# Mutations in a nanobody directed at a Bacteroidales acyltransferase

The target was an acyltransferase from Bacteroidales: MKGNGNAWSTLFQKIYFMTLPSSGQRTKYIVKHANLFKHIGKGLFWQPRSFPSDPEFISIGDNVYIASGVEFINHDIIPHMLKKKYHTDDFAISRGCIEIDNNVMIGAKTIVLPDVKIGRNVIIGAGSVVVKDIPDNCVAAGVPCRVVGDFNLLVDKYKKRRN

The starting nanobody, numbered sequentially along its chain, was: QVQLQESGGGLVQPGGSLRLSCAASGSISSIEATGWYRQTPGNQRELVATIIDDGTTQYADSLKGRFTISRENAENTVYLQMNSLKPEDTAIYYCKYVIYDDSKRLREYWGQGTQVTVSS

In silico complex, binder last:
């Protein structure tokens, strides 16, 4: 996608996507339109009702589960306020990539800010705000999101739940 | 640039104790987590213990309270106290630091490893 899409078609896409009633239908829609994204791997599960505003800056690896209400923010609007305050166009809007590696679960209502890489084998707790890179093989949560545990220890705990 | 200096390994009899240390030096801006891992031949490195920025610790369940991770304030040094050592604790032990280079980019630093051998 060249990124010069019709503003009306983009608005209608977001409205249409929001009306899809199930996460299964929304996931299929995202995968069908994977060409709009920087990358979409295999095994995506997408629960959010919002279609990203800047999908060309979002890269998603394999086996990624994105829970309800997760938002991806690829740019900020601080320059708009500063332009008004200082009566100048000297404040540029910039966009940052979001990269999500393989085997990641992003908990409900998490906000992912621009210029962030979430490593492989990561669980992000619900309600987190991811402001910086998250290392591989961890459980991370909070505002701001930070490491709170180890992924493999969590896996070991689940394996011991045989009953 | 960060450099890690590990020490405290060696040969010990079953039931004995060792204290591993790992000091980080260089351009250290923000430490997210530190920890100890161990590896036996033919196996992947496994977590032994971690301590995160707020002081919270986690341990592999199999250690049953025999090992304690701690850190020294302002010294950028992490310790692993290993008590009641058993032959199955024989491994190469590695420290790991997770450090942010700036406000957002992170790097993982690993020690060179120190051998711990538990035998009679």
């Amino acid at each position: 996608m060249k990124g010069n899409g019709n503003a009306w078609s983009t608005l209608f896409q977001k409205i249409y996507f929001m009306t899809l009633p199930s996460s299964g239908q929304r996931t299929k829609y995202i995968v069908k339109h994977a060409n709009l994204f920087k990358h979409i791997g295999k095994g995506l599960f997408w629960q959010p009702r919002s279609f990203p505003s800047d999908p060309e800056f979002i890269s998603i690896g394999d086996n990624v589960y994105i829970a309800s209400g997760v938002e991806f923010i690829n740019h900020d609007i601080i320059p708009h306020m500063l332009k008004k305050k200082y009566h100048t166009d000297d404040f540029a809007i910039s966009r940052g990539c979001i990269e999500i590696d393989n085997n990641v679960m992003i908990g409900a209502k998490t906000i992912v800010l621009p210029d962030v890489k979430i490593g492989r084998n990561v669980i992000i707790g619900a309600g987190s705000v991811v402001v910086k890179d998250i290392p591989d093989n961890c459980v991370a949560a909070g505002v701001p999101c930070r490491v709170v545990g180890d992924f493999n220890l969590l896996v070991d705990k689940y394996k011991k739940r045989r009953n | 640039q960060v450099q890690l200096q590990e020490s405290g390994g060696g040969l010990v009899q079953p039931g004995g104790s060792l204290r591993l240390s790992c000091a980080a030096s260089g351009s250290i801006s923000s430490i997210e987590a530190t920890g100890w891992y161990r590896q036996t031949p033919g196996n992947q490195r496994e977590l032994v213990a971690t301590i995160i920025d707020d002081g919270t610790t986690q341990y592999a369940d199999s250690l049953k309270g025999r090992f304690t991770i701690s850190r020294e304030n302002a010294e950028n040094t992490v310790y692993l106290q290993m008590n009641s050592l058993k032959p199955e604790d024989t491994a190469i032990y590695y420290c790991k630091y997770v450090i942010y280079d700036d406000s957002k980019r992170l790097r993982e630093y690993w020690g060179q490893g120190t051998q711990v051998t538990v035998s009679s």

All structures and binding outcomes were computed from predicted interfaces rather than measured.

(1) The first round combined Q58E in CDR2 with L106K in CDR3. The starting design had no reliable placement on the target, so neither original residue had assignable contacts. The variant ranked lower and was discarded. It could not be placed either, leaving the effect of the new charges unexplained.

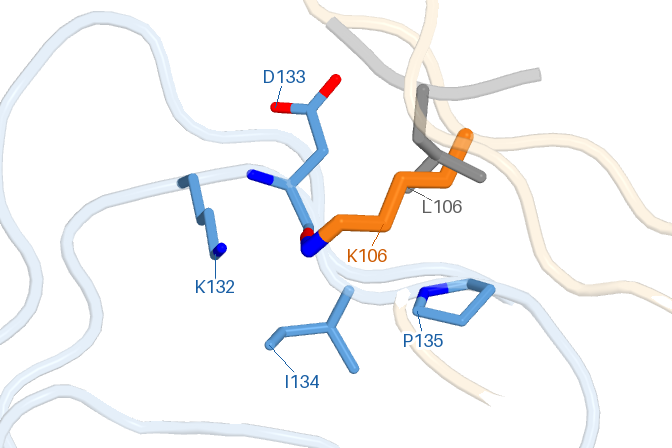
L106K near target K132 to P135, with the old side chain in gray, the new one in orange and target residues in blue. Each close-up shows one of several predicted models, with close polar atoms joined by dashes; the text counts only contacts that most of the models share.

(2) I52V shortened a CDR2 side chain of the starting design, while E108L replaced a CDR3 acid with a hydrophobic residue. Neither position had an established partner. The calculation disfavored the pair, and the binding mode remained too uncertain to suggest why.

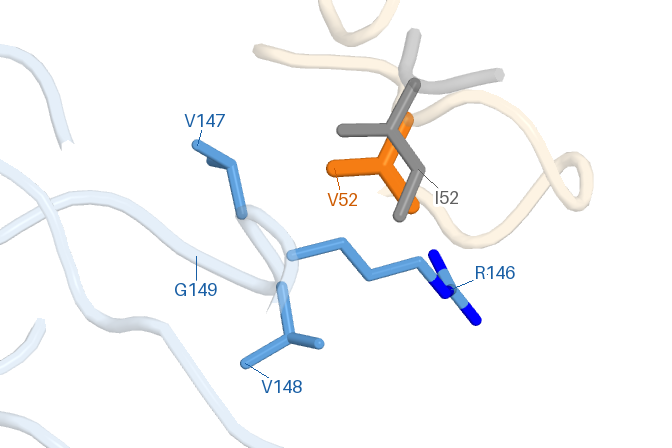
I52V beside target residues R146 to G149.

(3) Y100W and S103Q enlarged two CDR3 side chains whose contacts were likewise undefined. Predicted affinity decreased, and the starting design remained the current lead. No dependable interface emerged to account for the loss.

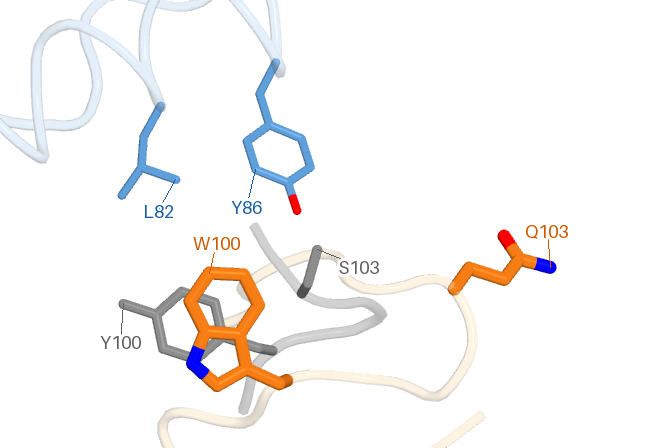
Y100W and S103Q with target L82 and Y86, the old binder superimposed on the new pose.

(4) Y59H put a smaller ring in CDR2, and S103G removed a CDR3 side chain, again at positions without known partners. The variant ranked higher and became the current lead. It now adopted a defined pose, with H59 grazing target L153 and G103 grazing target K132. Such marginal contacts hardly explained the gain, although glycine may have let CDR3 bend into a more suitable shape.

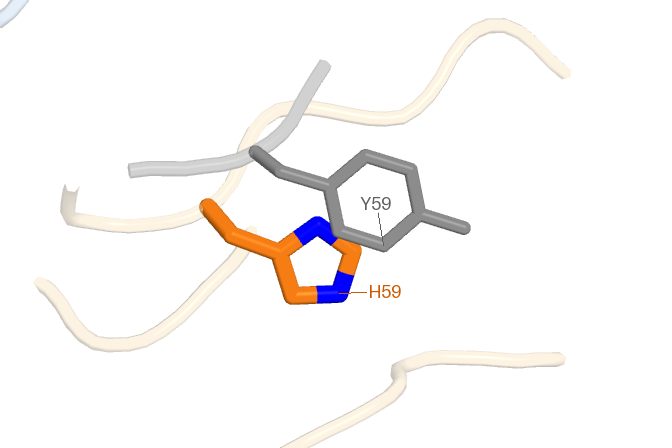
Y59H, with no target residue close enough to be drawn.

(5) Q58M and Y100W came next. Binder Q58 had rested against target G149 and L153 and hydrogen-bonded to the D150 backbone, while binder Y100 had lain against target K132 and hydrogen-bonded to the D133 backbone. The result was a large predicted loss, and the pose became uncertain. Methionine lacks the amide of glutamine and tryptophan lacks the hydroxyl of tyrosine, so either hydrogen bond may have been forfeited.

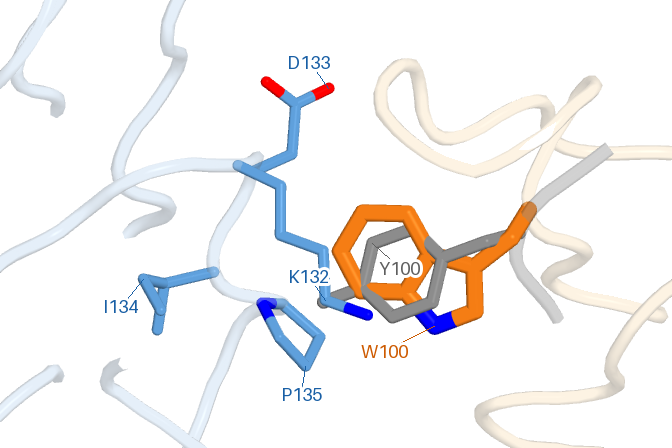
Y100W alongside target residues K132 to P135.

(6) E32R in CDR1 was paired with V98H in CDR3. E32 had formed a salt bridge with target K132 and contacted target V147, including a hydrogen bond to its backbone; V98 had touched target P135. The variant was predicted to bind worse than the current lead and had no settled orientation. Arginine may have been repelled by the target lysine, or polar histidine may have suited the proline ring poorly.

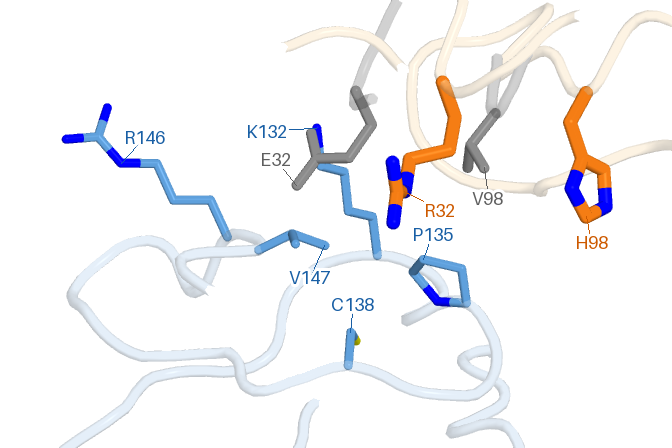
E32R and V98H among target K132, P135, R146 and V147.

(7) R105G and E108T removed two CDR3 charges. R105 had formed salt bridges with target D115 and D133, also lying against D115 and hydrogen-bonding to its backbone, whereas E108 had sat near the like charge of target D136. Predicted affinity decreased sharply, and no reliable pose remained. Losing the arginine interactions plausibly outweighed any relief from repulsion.

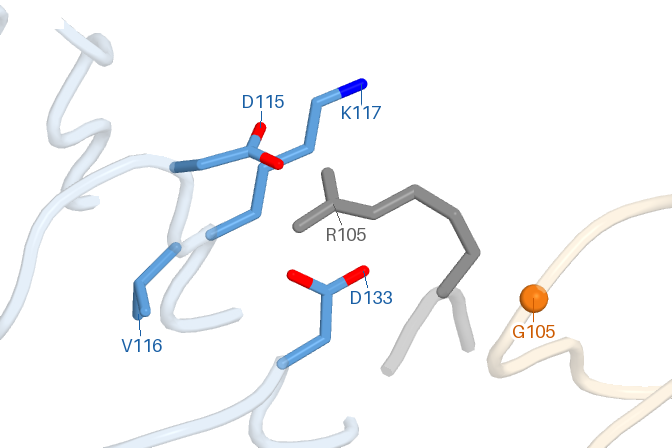
R105G near target D115, V116, K117 and D133, the variant superimposed on the earlier pose.

(8) E32I and L106I introduced isoleucine into CDR1 and CDR3. E32 still held its contacts with target K132 and V147, and L106 lay against target D133 and P135, with a hydrogen bond from its own backbone to D133. A large predicted gain made this variant the current lead. I32 gave up the polar interactions but stayed against target V147, while I106 lost the hydrogen bond and extended its contacts to target I134. Binder Y100 and R105 lost close packing with target D133 and D115, respectively, but kept their polar bonds. A better fit to nonpolar surface probably mattered more than the lost salt bridge, though neither mutation was tested alone.

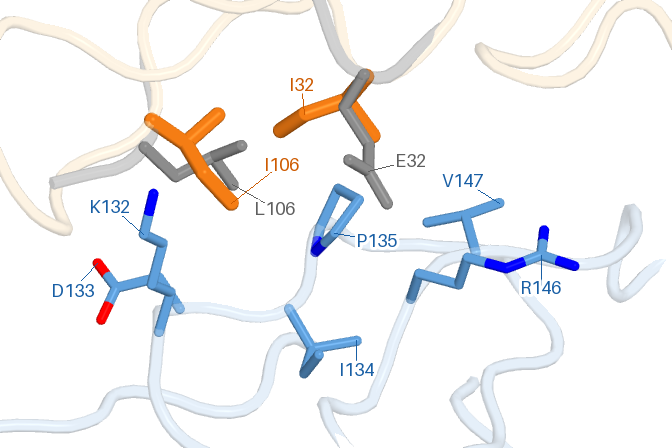
L106I and E32I with target K132 to P135, R146 and V147.

(9) K104R and I106V were conservative CDR3 mutations. K104 had touched target D115 and K132, hydrogen-bonded to the target P114 backbone and paired main chain to main chain with target D133; I106 had covered target D133 to P135. Predicted affinity was essentially unchanged, and the current lead was retained. R104 no longer rested on target K132 but added a salt bridge to target D115 and hydrogen bonds to the backbones of D115 and V131. V106 lost target I134, binder I32 reached target P135, and binder E108 approached the like-charged target D136. These gains and costs may have cancelled.

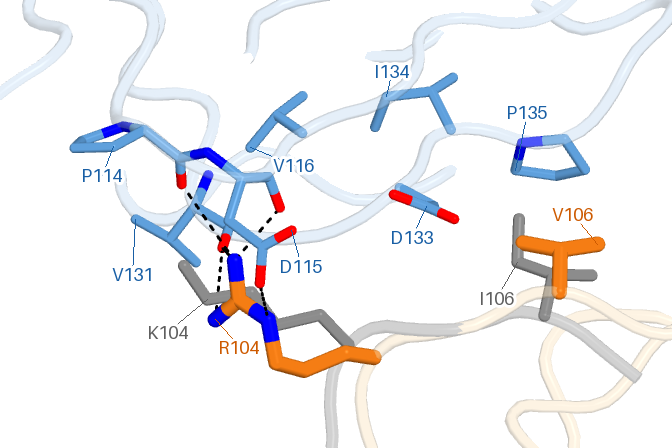
K104R and I106V beside target P114, D115, V131 and D133 to P135.

(10) Q58Y and V98Y introduced two tyrosines. Q58 had been seated along target G149, D150 and L153, while V98 now only brushed target P135. The calculation strongly disfavored the variant and could not place it reliably. Either ring may have been too bulky, and the glutamine hydrogen bond was presumably lost.

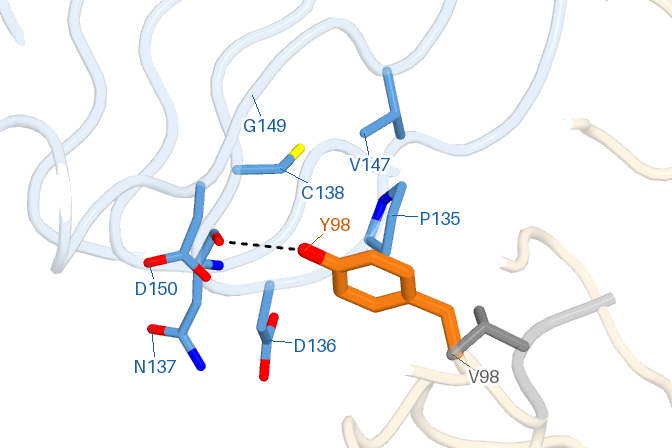
V98Y near target P135 to C138, V147, G149 and D150.

(11) D54L in CDR2 accompanied Y100H. D54 had formed a salt bridge with target R146, and Y100 had engaged target K132 and the D133 backbone. The variant ranked lower than the current lead. H100 preserved both interactions, whereas L54 merely leaned against target R146. Binder I32 and I52 gained contacts with target P135 and G149, respectively, and binder I106 lost target I134. The missing charge pair was a plausible cause, although the smaller ring could also have contributed.

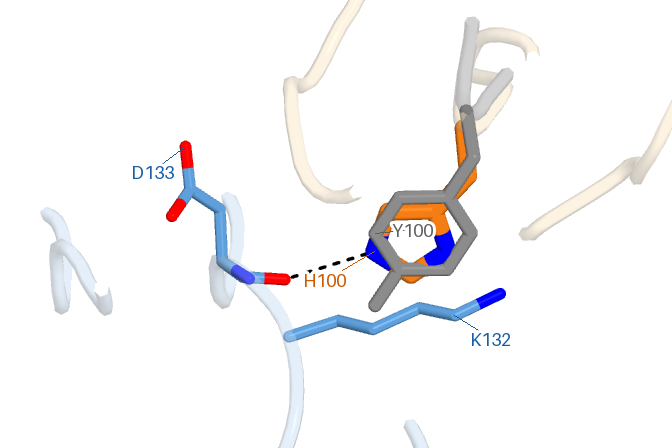
Y100H with target K132 and D133.

(12) This round combined I32G, Y100W, G103Y and R105L. I32 had contacted target V147, Y100 and G103 had bordered target K132, and R105 had bridged target D115 and D133. The variant was predicted to bind far worse, with no well-defined interface. Lost hydrophobic contact, lost salt bridges and a more crowded CDR3 were all possible reasons that could not be separated.

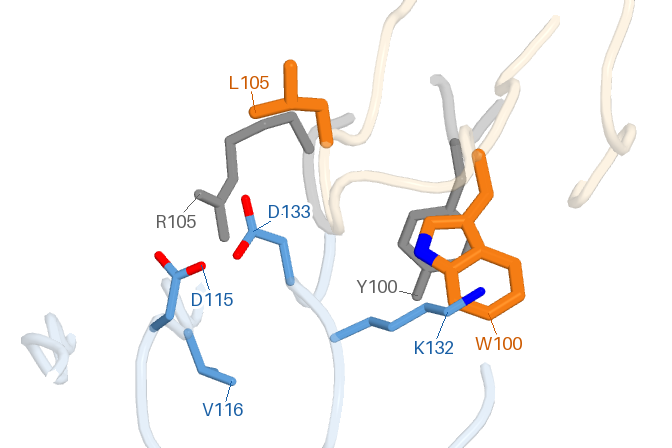
Y100W and R105L near target D115, V116, K132 and D133, the variant overlaid on the earlier pose.

(13) I32W, D54G, Y100L and K104S spanned all three CDRs. The original residues had engaged target V147, R146, K132 and D115, respectively, and the last two had also hydrogen-bonded to the target backbone. A large predicted loss followed, and the contacts could no longer be assigned. Removing several polar anchors while adding a bulky tryptophan probably disturbed too much of the interface.

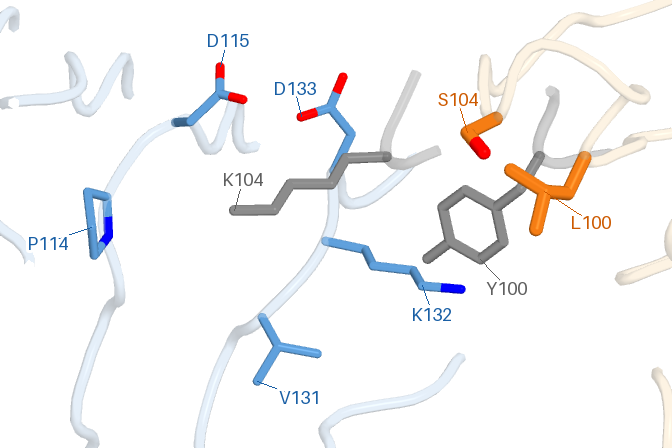
K104S and Y100L near target P114, D115 and V131 to D133, the variant overlaid on the earlier pose.

(14) I52L was tested with Y100D. I52 had rested on target V147 and V148, and Y100 on target K132, with its hydrogen bond to the D133 backbone. The pair ranked far lower and left the pose unresolved. Aspartate seemed the likelier cause, since it removed the aromatic ring and put a short acid near target D133, whereas leucine preserved size and hydrophobicity.

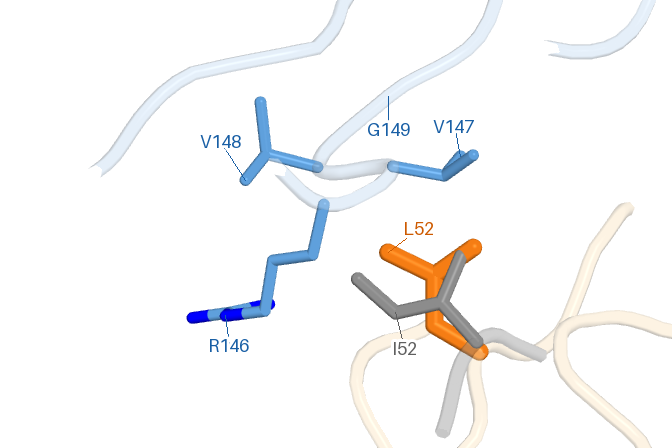
I52L beside target residues R146 to G149.

(15) I52K, Q58Y, G103Q and R105D were made together. I52 and Q58 had lined the target strand from V147 to D150, G103 had skimmed target K132, and R105 had paired with target D115 and D133. Predicted affinity decreased greatly, and no trustworthy arrangement was found. A lysine against valines and an acid facing other acids were both likely liabilities.

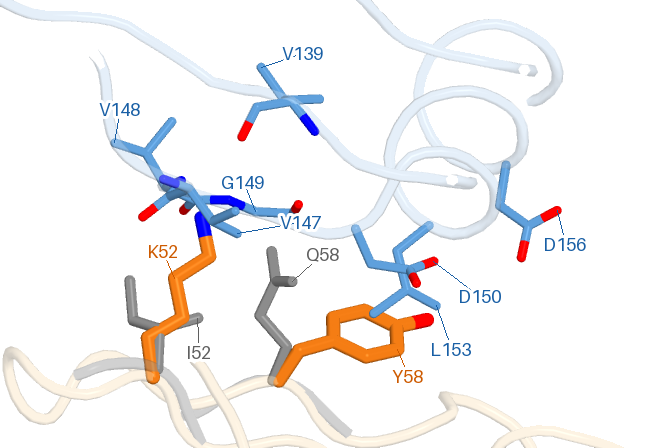
Q58Y and I52K near target V147 to D150 and L153, the variant superimposed on the earlier pose.

(16) A33F in CDR1 was combined with I52L, K104R and I106V. A33 had made no consistent contact; I52 had touched target V147 and V148, K104 the target loops around D115 and D133, and I106 target D133 to P135. The calculation favored this variant, which became the current lead. F33 and binder I32 both reached target P135, and L52 stayed against the two valines. R104 and V106 repeated their round 9 contacts, and binder E108 again neared target D136. Because K104R with I106V had been neutral, the gain probably involved A33F or I52L, most plausibly through the new aromatic ring against the proline.

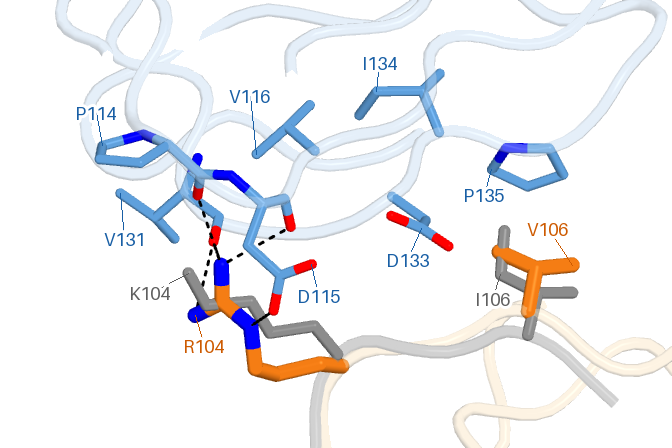
K104R and I106V with target P114 to V116, V131 and D133 to P135.

(17) F33L, Y100E, R104N and E108P were applied to the new lead. F33 had covered target P135, Y100 had engaged target K132 and D133, R104 had bonded to target P114, D115, V131 and D133, and E108 had faced target D136. The variant was predicted to bind much worse and was discarded. Its placement was uncertain, but losing two aromatic rings and the arginine network, with proline constraining the backbone, could have accounted for the result.

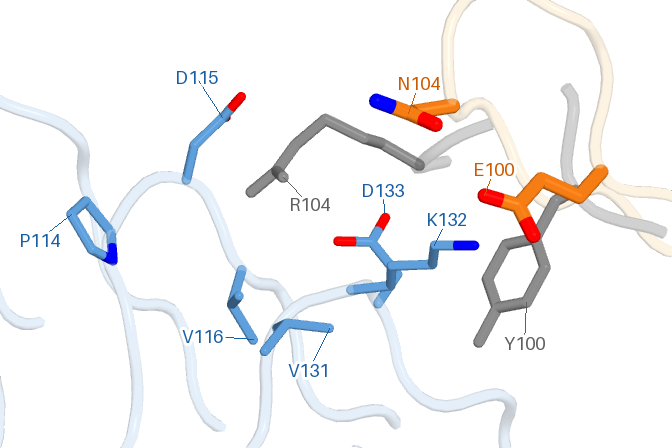
R104N and Y100E near target P114 to V116 and V131 to D133, the variant overlaid on the earlier pose.

The best design was that of round 16, carrying E32I, A33F, I52L, Y59H, S103G, K104R and L106V. It ranked far higher than the starting nanobody and had a confidently predicted interface.

Its sequence was: QVQLQESGGGLVQPGGSLRLSCAASGSISSIIFTGWYRQTPGNQRELVATILDDGTTQHADSLKGRFTISRENAENTVYLQMNSLKPEDTAIYYCKYVIYDDGRRVREYWGQGTQVTVSS

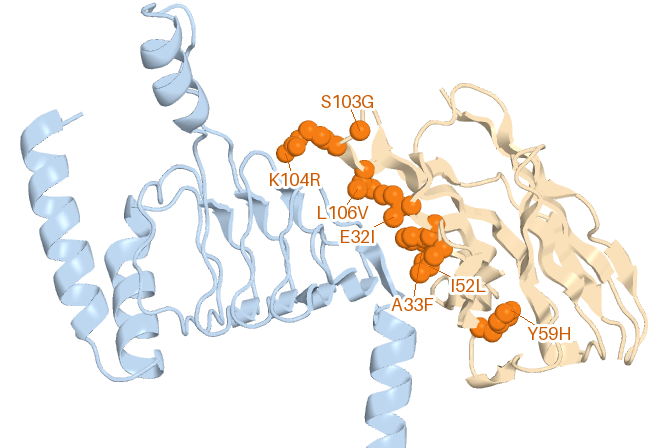
The final complex, with the target in pale blue, the binder in pale orange and side chains that differ from the start as orange spheres.

Overall, the predictions favored hydrophobic coverage of target P135, V147 and V148. The binder supplied this with aliphatic residues at 32, 52, 98 and 106 and an aromatic ring at 33. Alongside that patch, binder Q58 hydrogen-bonded to the target D150 backbone, framework L47 lay against target D150 and L153, and framework D61 formed a salt bridge with target K160.

At the target loops around D115 and D133, the predictions favored hydrogen-bond donors and positive charge in CDR3: tyrosine at 100, lysine or arginine at 104, and arginine at 105, with a flexible glycine at 103. Binder R105 and D54 appeared worth retaining from earlier rounds, although their salt bridges were not among the contacts identified in the final model.

The calculation disfavored every variant that replaced binder Q58, Y100 or R105, enlarged V98, or put a positive charge at 32, 52 or 106. Variants that removed binder E108 also ranked lower, despite its proximity to target D136. Since mutations always came in groups, these were patterns to avoid rather than isolated effects of single residues.